The target is Endonuclease III from Chloroflexota, a DNA repair enzyme, and the sequence used here may represent just one domain of it.

Target sequence: MQNSGMSPETIIDRLVAIYGEFEQTPRYNALDELIFTVLTQHTSDLNAERAFDRLRETIPTWEEVMVADQKLIADAIFHGGMSNQKSKRIKDILADILDRRGALEIDFLREYSLDDAREWLIELPGVGPKTAAVVMSFALGMPAFPVDTHIHRVSKRLGLIDEKTTADAAHGIMESKVRPELRFQLHMQLITHGRQICKARRPLCGECALSEDCPSSTV

The site is mostly helical and spans two stretches of the target. One sets the acidic Glu63 and Glu64 beside the nonpolar Met66 and Val67. The other holds Leu98 and the acidic Asp96 and Asp99, and leads into a loop at Gly102.

The starting design is a minibinder of 68 residues: SKTLPEEIREYIANNNLSPYLESLLLKLVEVYQRFEERHKGEEGFEQKLERQSNQFRKIAEEFIKRYQ

A model of the two together, with the target as the first chain:
């Protein structure tokens, strides 16, 4: 039934008229993106950006961060919260990359299959499916589909994933449903839509471009 | 043949380094020694240690270039 099964292509077509097209252009190199994504955990985007910028200004190379006193790192990332935990995790990640690769770089993952790159990243300390997907999609240009809390909610409401699907499980399901070339666009659209319209507590279904065919619509 | 810690300590002794550069090099020695201790006794340890020594040597050279 079309109401309970709007295709990813239909959703993209309707939302592109509202939100436009999103370019998959890396904002950071892959290692920068990985460390930045650790800093985003349990804090606002603004505070993560402040923490990252200060870290890069204070300790300009990852080689220096790897050898730095943990307290110096923690002080630099203070605005991002959980700075003792995050500083330790950053050092552990860098040490593990160096141990496995012999260099502080992860761009070689572009040559891996999506599954192999995901597995490699998840073995890093404190790196889960969402962090791995973000690095692969945003920094490496690979067709991963990161699932955050907005995408998890909106995807359930649209019927793209079942109500019982966990956020972790949703990564693979969304990848199976969405053609590789469309994944970044839909990811950005669903996040934007979840922030602006399909909100957690009071979705604005009266303003939603998908409401006529959305199985969860309140209108 | 000299170990990487011996090379670094000798360089520090023979040069008038800023306190910051000296601290970076000594902390690099600490990271190297923890790597050595962790992997001692593993299969392929000598080859792995040689590869890591070369990488740490490159890092030390970058620190020197930037801060000396």
């Amino acid at each position: 039934m079309q109401n309970s099964g709007m295709s990813p292509e239909t959703i993209i077509d309707r939302l592109v008229a509202i939100y436009g097209e999103f370019e998959q252009t890396p904002r950071y190199n892959a290692l920068d993106e990985l460390i930045f994504t650790v800093l985003t955990q349990h804090t606002s985007d603004l505070n993560a950006e402040r923490a990252f910028d200060r870290l890069r200004e204070t300790i300009p190379t990852w080689e220096e961060v790897m050898v730095a006193d943990q307290k110096l790192i923690a002080d630099a990332i203070f605005h991002g919260g959980m700075s003792n935990q995050k500083s330790k995790r950053i050092k552990d990640i860098l040490a593990d990359i160096l141990d496995r690769r012999g260099a502080l770089e992860i761009d070689f993952l572009r040559e891996y299959s999506l599954d192999d790159a995901r597995e490699w990243l998840i073995e890093l300390p404190g790196v889960g499916p969402k962090t791995a997907a973000v690095v692969m999609s945003f920094a490496l240009g690979m067709p991963a589909f990161p699932v955050d809390t907005h995408i998890h909610r909106v995807s359930k409401r649209l019927g793209l994933i079942d109500e019982k699907t966990t956020a972790d499980a949703a990564h693979g399901i969304m990848e199976s449903k969405v053609r590789p070339e469309l994944r970044f666009q839909l990811h950005m659209q669903l996040i934007t839509h979840g922030r602006q319209i399909c909100k957690a507590r009071r979705p604005l279904c009266g303003e939603c471009a998908l409401s006529e065919d959305c199985p969860s619509s309140t209108v | 043949s000299k170990t990487l810690p011996e090379e670094i300590r000798e360089y520090i002794a023979n040069n008038n380094l800023s306190p910051y550069l000296e601290s970076l090099l000594l902390k690099l020695v600490e990271v190297y020694q923890r790597f050595e201790e962790r992997h001692k006794g593993e299969e392929g340890f000598e080859q792995k240690l040689e590869r890591q020594s070369n990488q740490f040597r490159k890092i030390a050279e970058e620190f020197i270039k930037r801060y000396q």

It faces the site with its second and third helices. Each design below makes one change to the parent sequence, meaning the best-ranked sequence up to that point. All structures and outcomes are computed, reflecting how a model judges the interface, and none is measured.

What happens when Phe63His puts a smaller, more polar ring on the binder's third helix? The change is predicted to be harmful, and the parent sequence stays. Phe63 rests against the target's Glu63 and Glu64, whose side chains offer nonpolar carbon atoms below their charged tips. Histidine may cover these less well, but the variant cannot be placed reliably on the target, so its contacts are unknown.

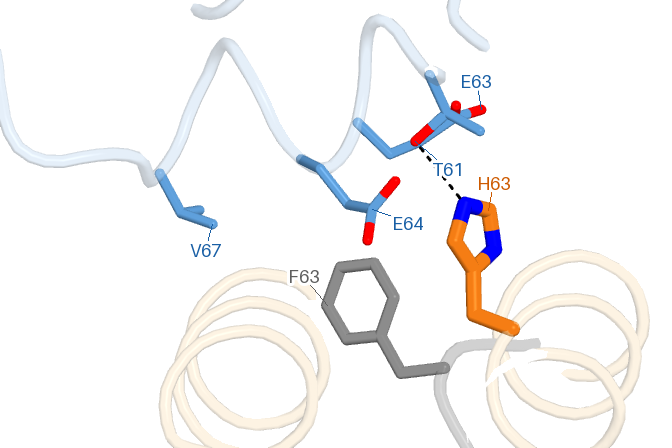
Phe63His is shown near the target's Glu63, Glu64 and Val67, with the old side chain in gray, the new one in orange and target residues in blue. Each close-up shows one of several predicted models, with close polar atoms joined by dashes; some don't hold up in repeat predictions, and the text doesn't count them.

Does Arg38Lys, which exchanges one positive side chain for another on the second helix, make a difference? This design ranks far higher and becomes the parent sequence. Arg38 has no lasting contact with the target, whereas Lys38 forms a salt bridge with its Asp99. Elsewhere, the binder's Tyr20, His39 and Arg66 gain packing against the target's Glu64, Asp99 and Pro60, respectively. The benefit may come from this wider settling of the interface as well as from the charge pair.

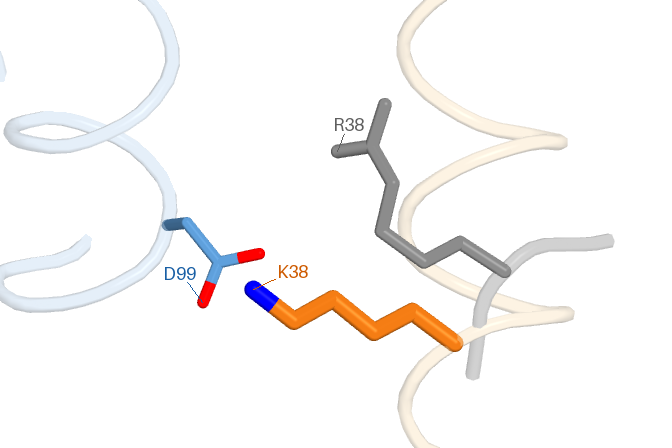
Arg38Lys is shown with the target's Asp99.

How does the third helix take an aromatic ring, through Gln52Phe? The design ranks lower and is set aside. Gln52 makes a hydrogen bond to the backbone of the target's Leu98, and phenylalanine trades it for packing against Leu98 and Gly102. The binder's Lys38 also gains packing on the target's Asp99. In this parent sequence, the added contact apparently does not repay the lost bond or the cost of fitting a rigid ring.

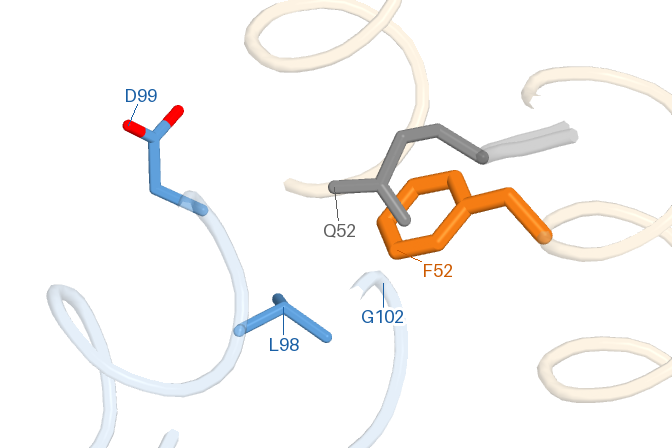
Gln52Phe is shown with the target's Leu98, Asp99 and Gly102.

What about removing the charge next door with Arg51Met? The change is predicted to be harmless but brings no gain, so it is not kept. Arg51 only grazes the target's Arg101 and Gly102, and methionine holds no consistent contact, which suggests that the position lies at the fringe of the interface.

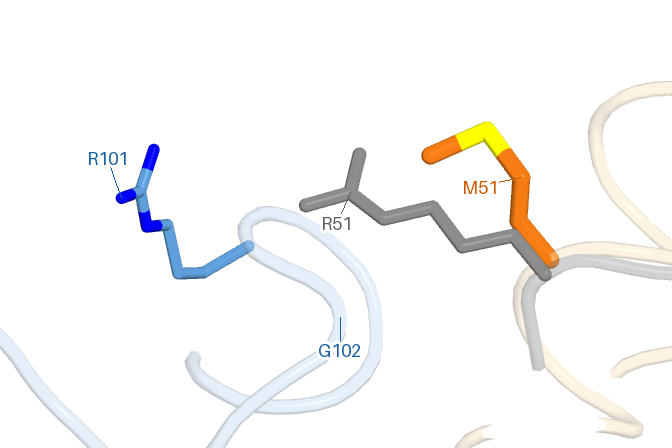
Arg51Met appears alongside the target's Arg101 and Gly102.

How does Tyr67Asn fare, near the end of the third helix? It is a predicted loss, and Tyr67 stays. Tyrosine both hydrogen bonds to the target's Glu64 and lies against it, while asparagine keeps only the bond. The binder's Tyr20 also loses its own bond and packing with Glu64. The ring therefore seems to contribute something that a small polar group cannot, perhaps including support for neighbouring contacts.

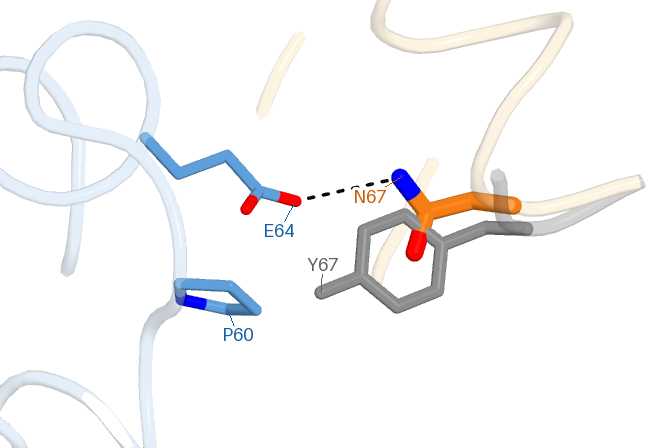
Tyr67Asn is drawn with the target's Pro60 and Glu64.

What follows when Val31Ala trims a side chain on the second helix? The change is predicted to be strongly damaging and is dropped. Val31 just brushes the target's Met66 and Val67, and alanine makes no stable contact. So small a local difference hardly explains the outcome. Other contacts rearrange, however: the binder's Lys27 gains a salt bridge to the target's Asp69, while Tyr20 and His39 lose packing and Gln52 loses its hydrogen bond. Valine may help to set how the binder sits on the site.

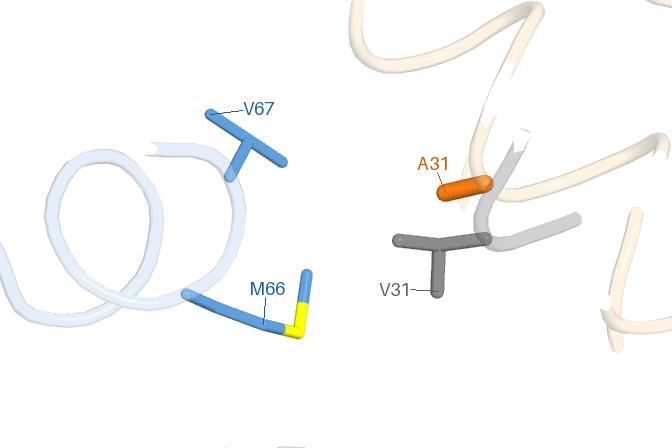
Val31Ala is shown with the target's Met66 and Val67.

What does Tyr20Ala do, earlier in the same helix? The design ranks far lower, leaving the parent sequence in place. Tyr20 hydrogen bonds to the target's Glu64 and packs against it. Alanine has neither the hydroxyl nor the ring, which is a plausible cause, although the model finds no dependable arrangement of the complex to confirm it.

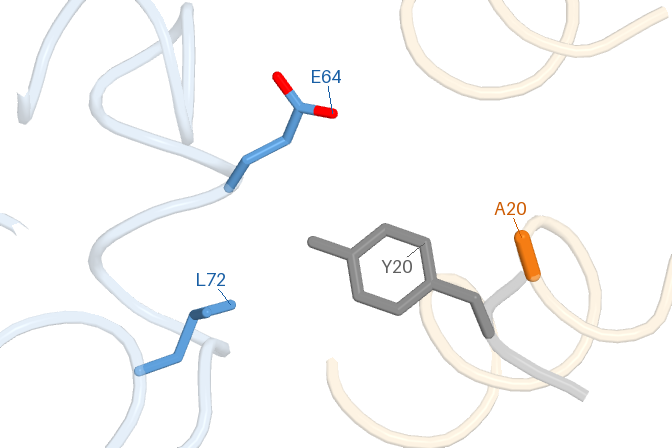
Tyr20Ala appears with the target's Glu64 and Leu72.

How does Gln55Met, a move from polar to nonpolar on the third helix, turn out? It is a large predicted loss and is not kept. Gln55 lies against the target's Gly102, and methionine reaches both Gly102 and Ala103, while the binder's Tyr20 loses its packing on the target's Glu64. These contacts leave the size of the loss unexplained, though a polar amide may be a better neighbour for a loop backbone.

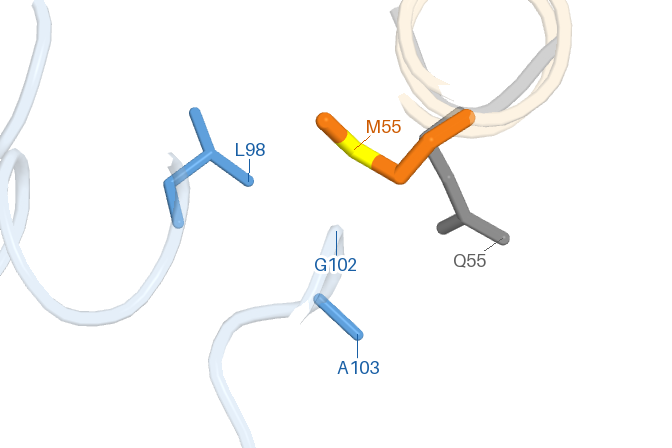
Gln55Met is drawn with the target's Leu98, Gly102 and Ala103.

What if position 52 receives a branched nonpolar side chain, through Gln52Ile? The change is predicted to be advantageous and joins Lys38 in the parent sequence. Isoleucine replaces the hydrogen bond to the backbone of the target's Leu98 with packing on that residue. The binder's Leu24 gains contact with the target's Val67 and Ala68, and Tyr20 shifts its packing from the target's Glu64 to Leu72, while the binder's His39 and Gln55 lose some packing. Phenylalanine gives up the same bond and ranks lower, so shape probably makes the difference in this setting.

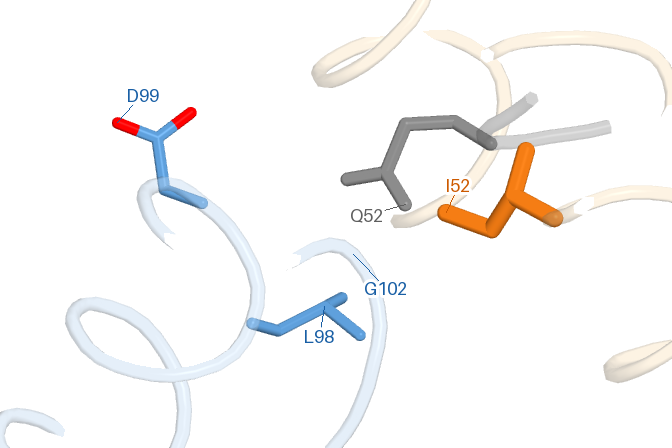
Gln52Ile is shown with the target's Leu98, Asp99 and Gly102.

What is the effect of Phe63Ile, which keeps position 63 nonpolar but removes its ring? It is predicted to be very harmful, so Phe63 remains. In this parent sequence the ring spans the target's Glu64 and Val67, whereas isoleucine touches only Glu64. The binder's Arg66 gains a salt bridge to that glutamate, but Tyr20 loses its hydrogen bond to it and Tyr67 its packing. Taken with the histidine result, this suggests that the position needs a side chain both broad and nonpolar.

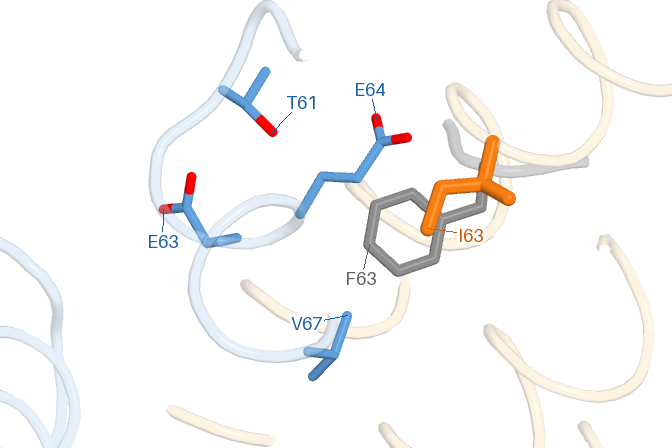
Phe63Ile appears among the target's Thr61, Glu63, Glu64 and Val67.

Does Arg51Leu shift the ranking? The design ranks about level, and the parent sequence keeps its arginine. Neither side chain engages the target steadily here. As with methionine, the charge at this third-helix position appears to matter little.

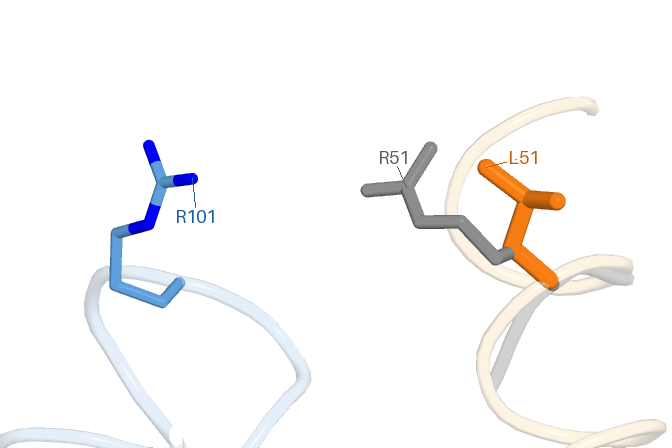
Arg51Leu is shown with the target's Arg101.

What happens if Lys38Arg restores the starting residue, now with Ile52 present? The change is predicted to be tolerated, with no real shift in rank, and Lys38 is retained. Both side chains pack against the target's Asp99, but only lysine forms the salt bridge. That bridge alone is thus unlikely to account for the earlier large gain. Arginine now has a contact that it lacks in the starting design, so the choice between the two seems to depend on the rest of the binder.

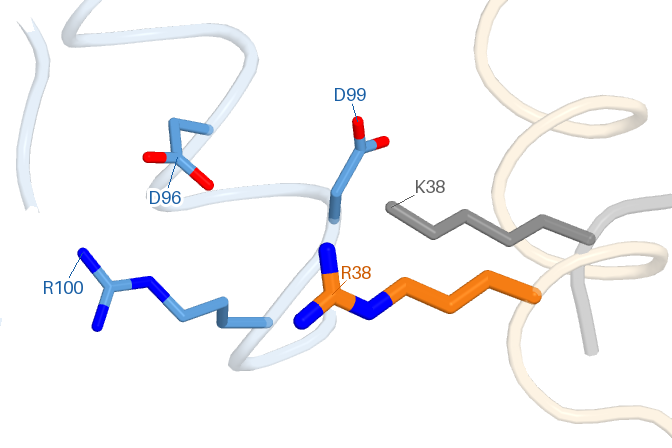
Lys38Arg is drawn with the target's Asp96, Asp99 and Arg100.

How does Leu24Arg fare, placing a positive charge on the second helix near acidic target residues? The design ranks far lower and is discarded. Leu24 nestles against the target's Glu64, Val67 and Ala68. The arginine variant yields no trustworthy model of the complex, but a likely reason for the loss is that a long, charged side chain suits this largely nonpolar spot poorly, even with acids close by.

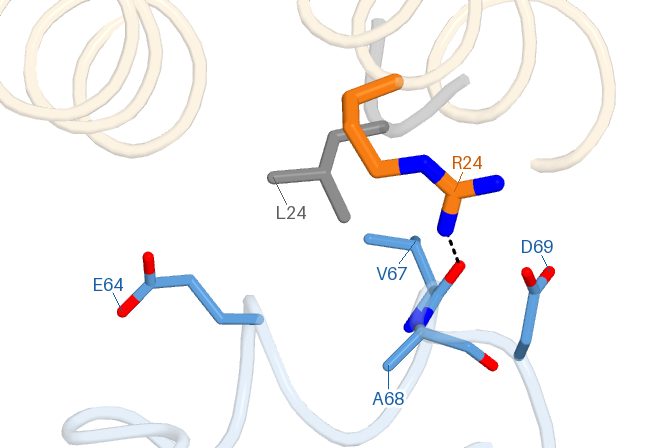
Leu24Arg is shown with the target's Glu64, Val67, Ala68 and Asp69.

What does one added hydroxyl do in Phe56Tyr, on the third helix? It brings a large predicted loss, and Phe56 stays. Either ring lies against the target's Leu98. With tyrosine, however, the binder's Tyr20 and Leu24 lose nonpolar contacts, and its Glu62 comes close to the like-charged Glu63 of the target. A hydroxyl is costly to bury without a partner, and accommodating it may displace the binder.

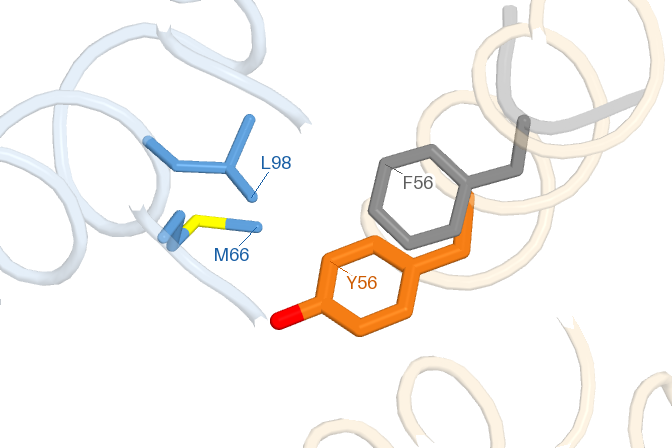
Phe56Tyr appears with the target's Met66 and Leu98.

How does position 20 respond to Tyr20Ile, which retains more bulk than alanine? The change is predicted to be strongly damaging and is not carried forward. Tyr20 hydrogen bonds to the target's Glu64 and leans on Leu72, while isoleucine maintains no contact. The binder's Leu24 also loses its packing on the target's Glu64, Val67 and Ala68. Both replacements point to a need for tyrosine's reach, its hydroxyl, or the two together.

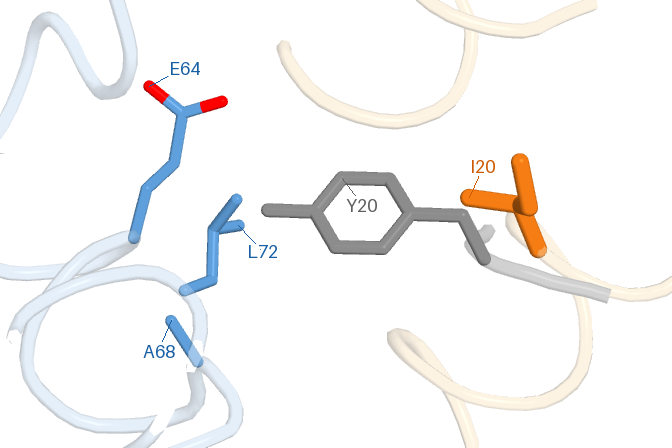
Tyr20Ile is drawn with the target's Glu64, Ala68 and Leu72.

What comes of Lys27Gly, which removes a second-helix side chain altogether? The change is predicted to be helpful and enters the parent sequence. Lys27 packs against the target's Val67, which glycine scarcely reaches, but the binder's Leu28 now takes up contact with that valine. The binder's Phe35 also gains packing on the target's Ala95, and Lys38 a salt bridge to the target's Asp96, though Tyr20, Leu24 and Lys38 give up some packing. Glycine usually destabilizes a helix, so the gain may come from making room for other residues to fit.

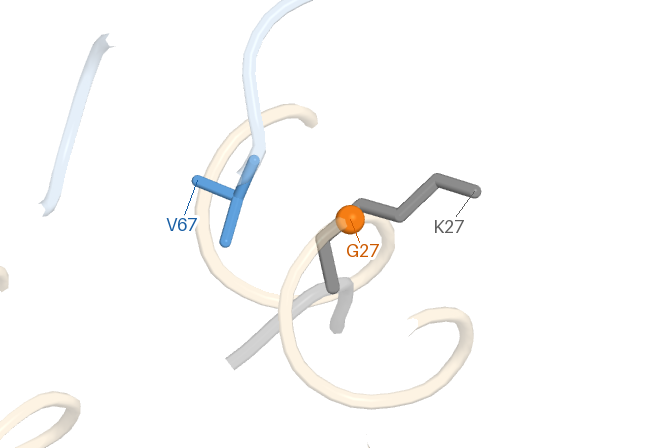
Lys27Gly is shown with the target's Val67.

With Gly27 in place, how does Ile52Phe compare? It ranks about the same, and Ile52 is kept. In this parent sequence isoleucine no longer has a persistent contact with the target, and phenylalanine only skims its Asp99. The position seems to have become peripheral, which could explain why a ring predicted to be harmful earlier is tolerated now.

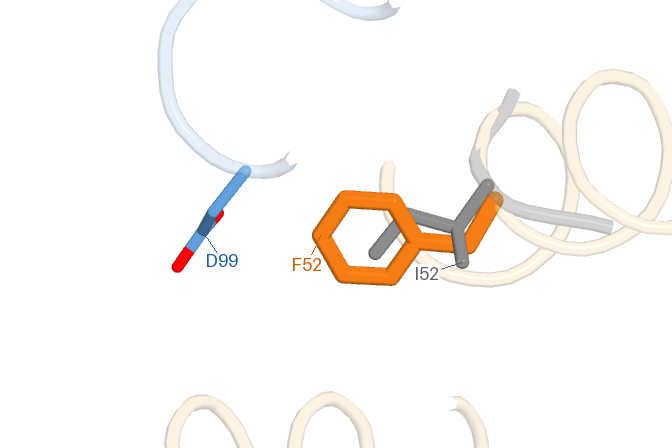
Ile52Phe appears with the target's Asp99.

The best design overall carries Lys27Gly, Arg38Lys and Gln52Ile, and it ranks far higher than the starting design, with a confidently predicted interface.

Final sequence: SKTLPEEIREYIANNNLSPYLESLLLGLVEVYQRFEEKHKGEEGFEQKLERISNQFRKIAEEFIKRYQ

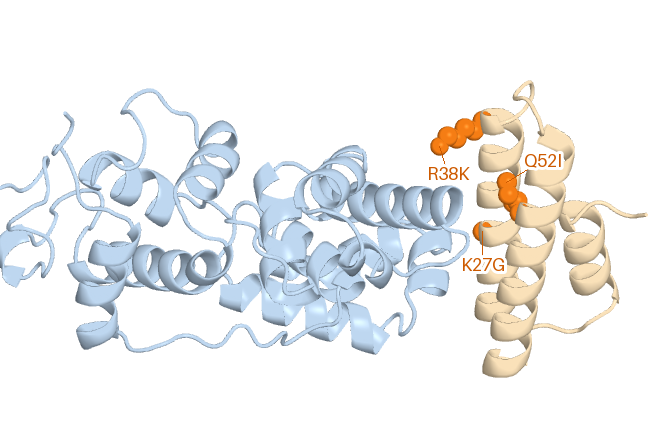
The whole final complex is shown with the target in pale blue, the binder in pale orange and the side chains that differ from the start as orange spheres.

The predictions favor a binder that covers the target's Glu63, Glu64 and Val67 with aromatic and nonpolar side chains. On the binder, that means tyrosines at 20 and 67 to hydrogen bond with the target's Glu64, leucine at 24 and phenylalanine at 63. Valine is preferred to alanine at 31 despite its light contact, and glycine to lysine at 27, possibly because it lets Leu28 reach the target.

Across the site, the binder's Phe35, Phe56 and Ile59 gather around the target's Leu98, and its Gln55 rests on the target's Gly102. Positive and polar side chains meet the acids there, with the binder's Lys38 pairing with the target's Asp96 and Asp99, and its His39 and Lys48 also engaging Asp99. Lysine at 38 and isoleucine at 52 are favored in some backgrounds and make little difference in others, while position 51 accepts both replacements tried. The predictions argue against shrinking the side chains at 20, 31, 63 and 67, and against arginine at 24, methionine at 55 or an added hydroxyl at 56.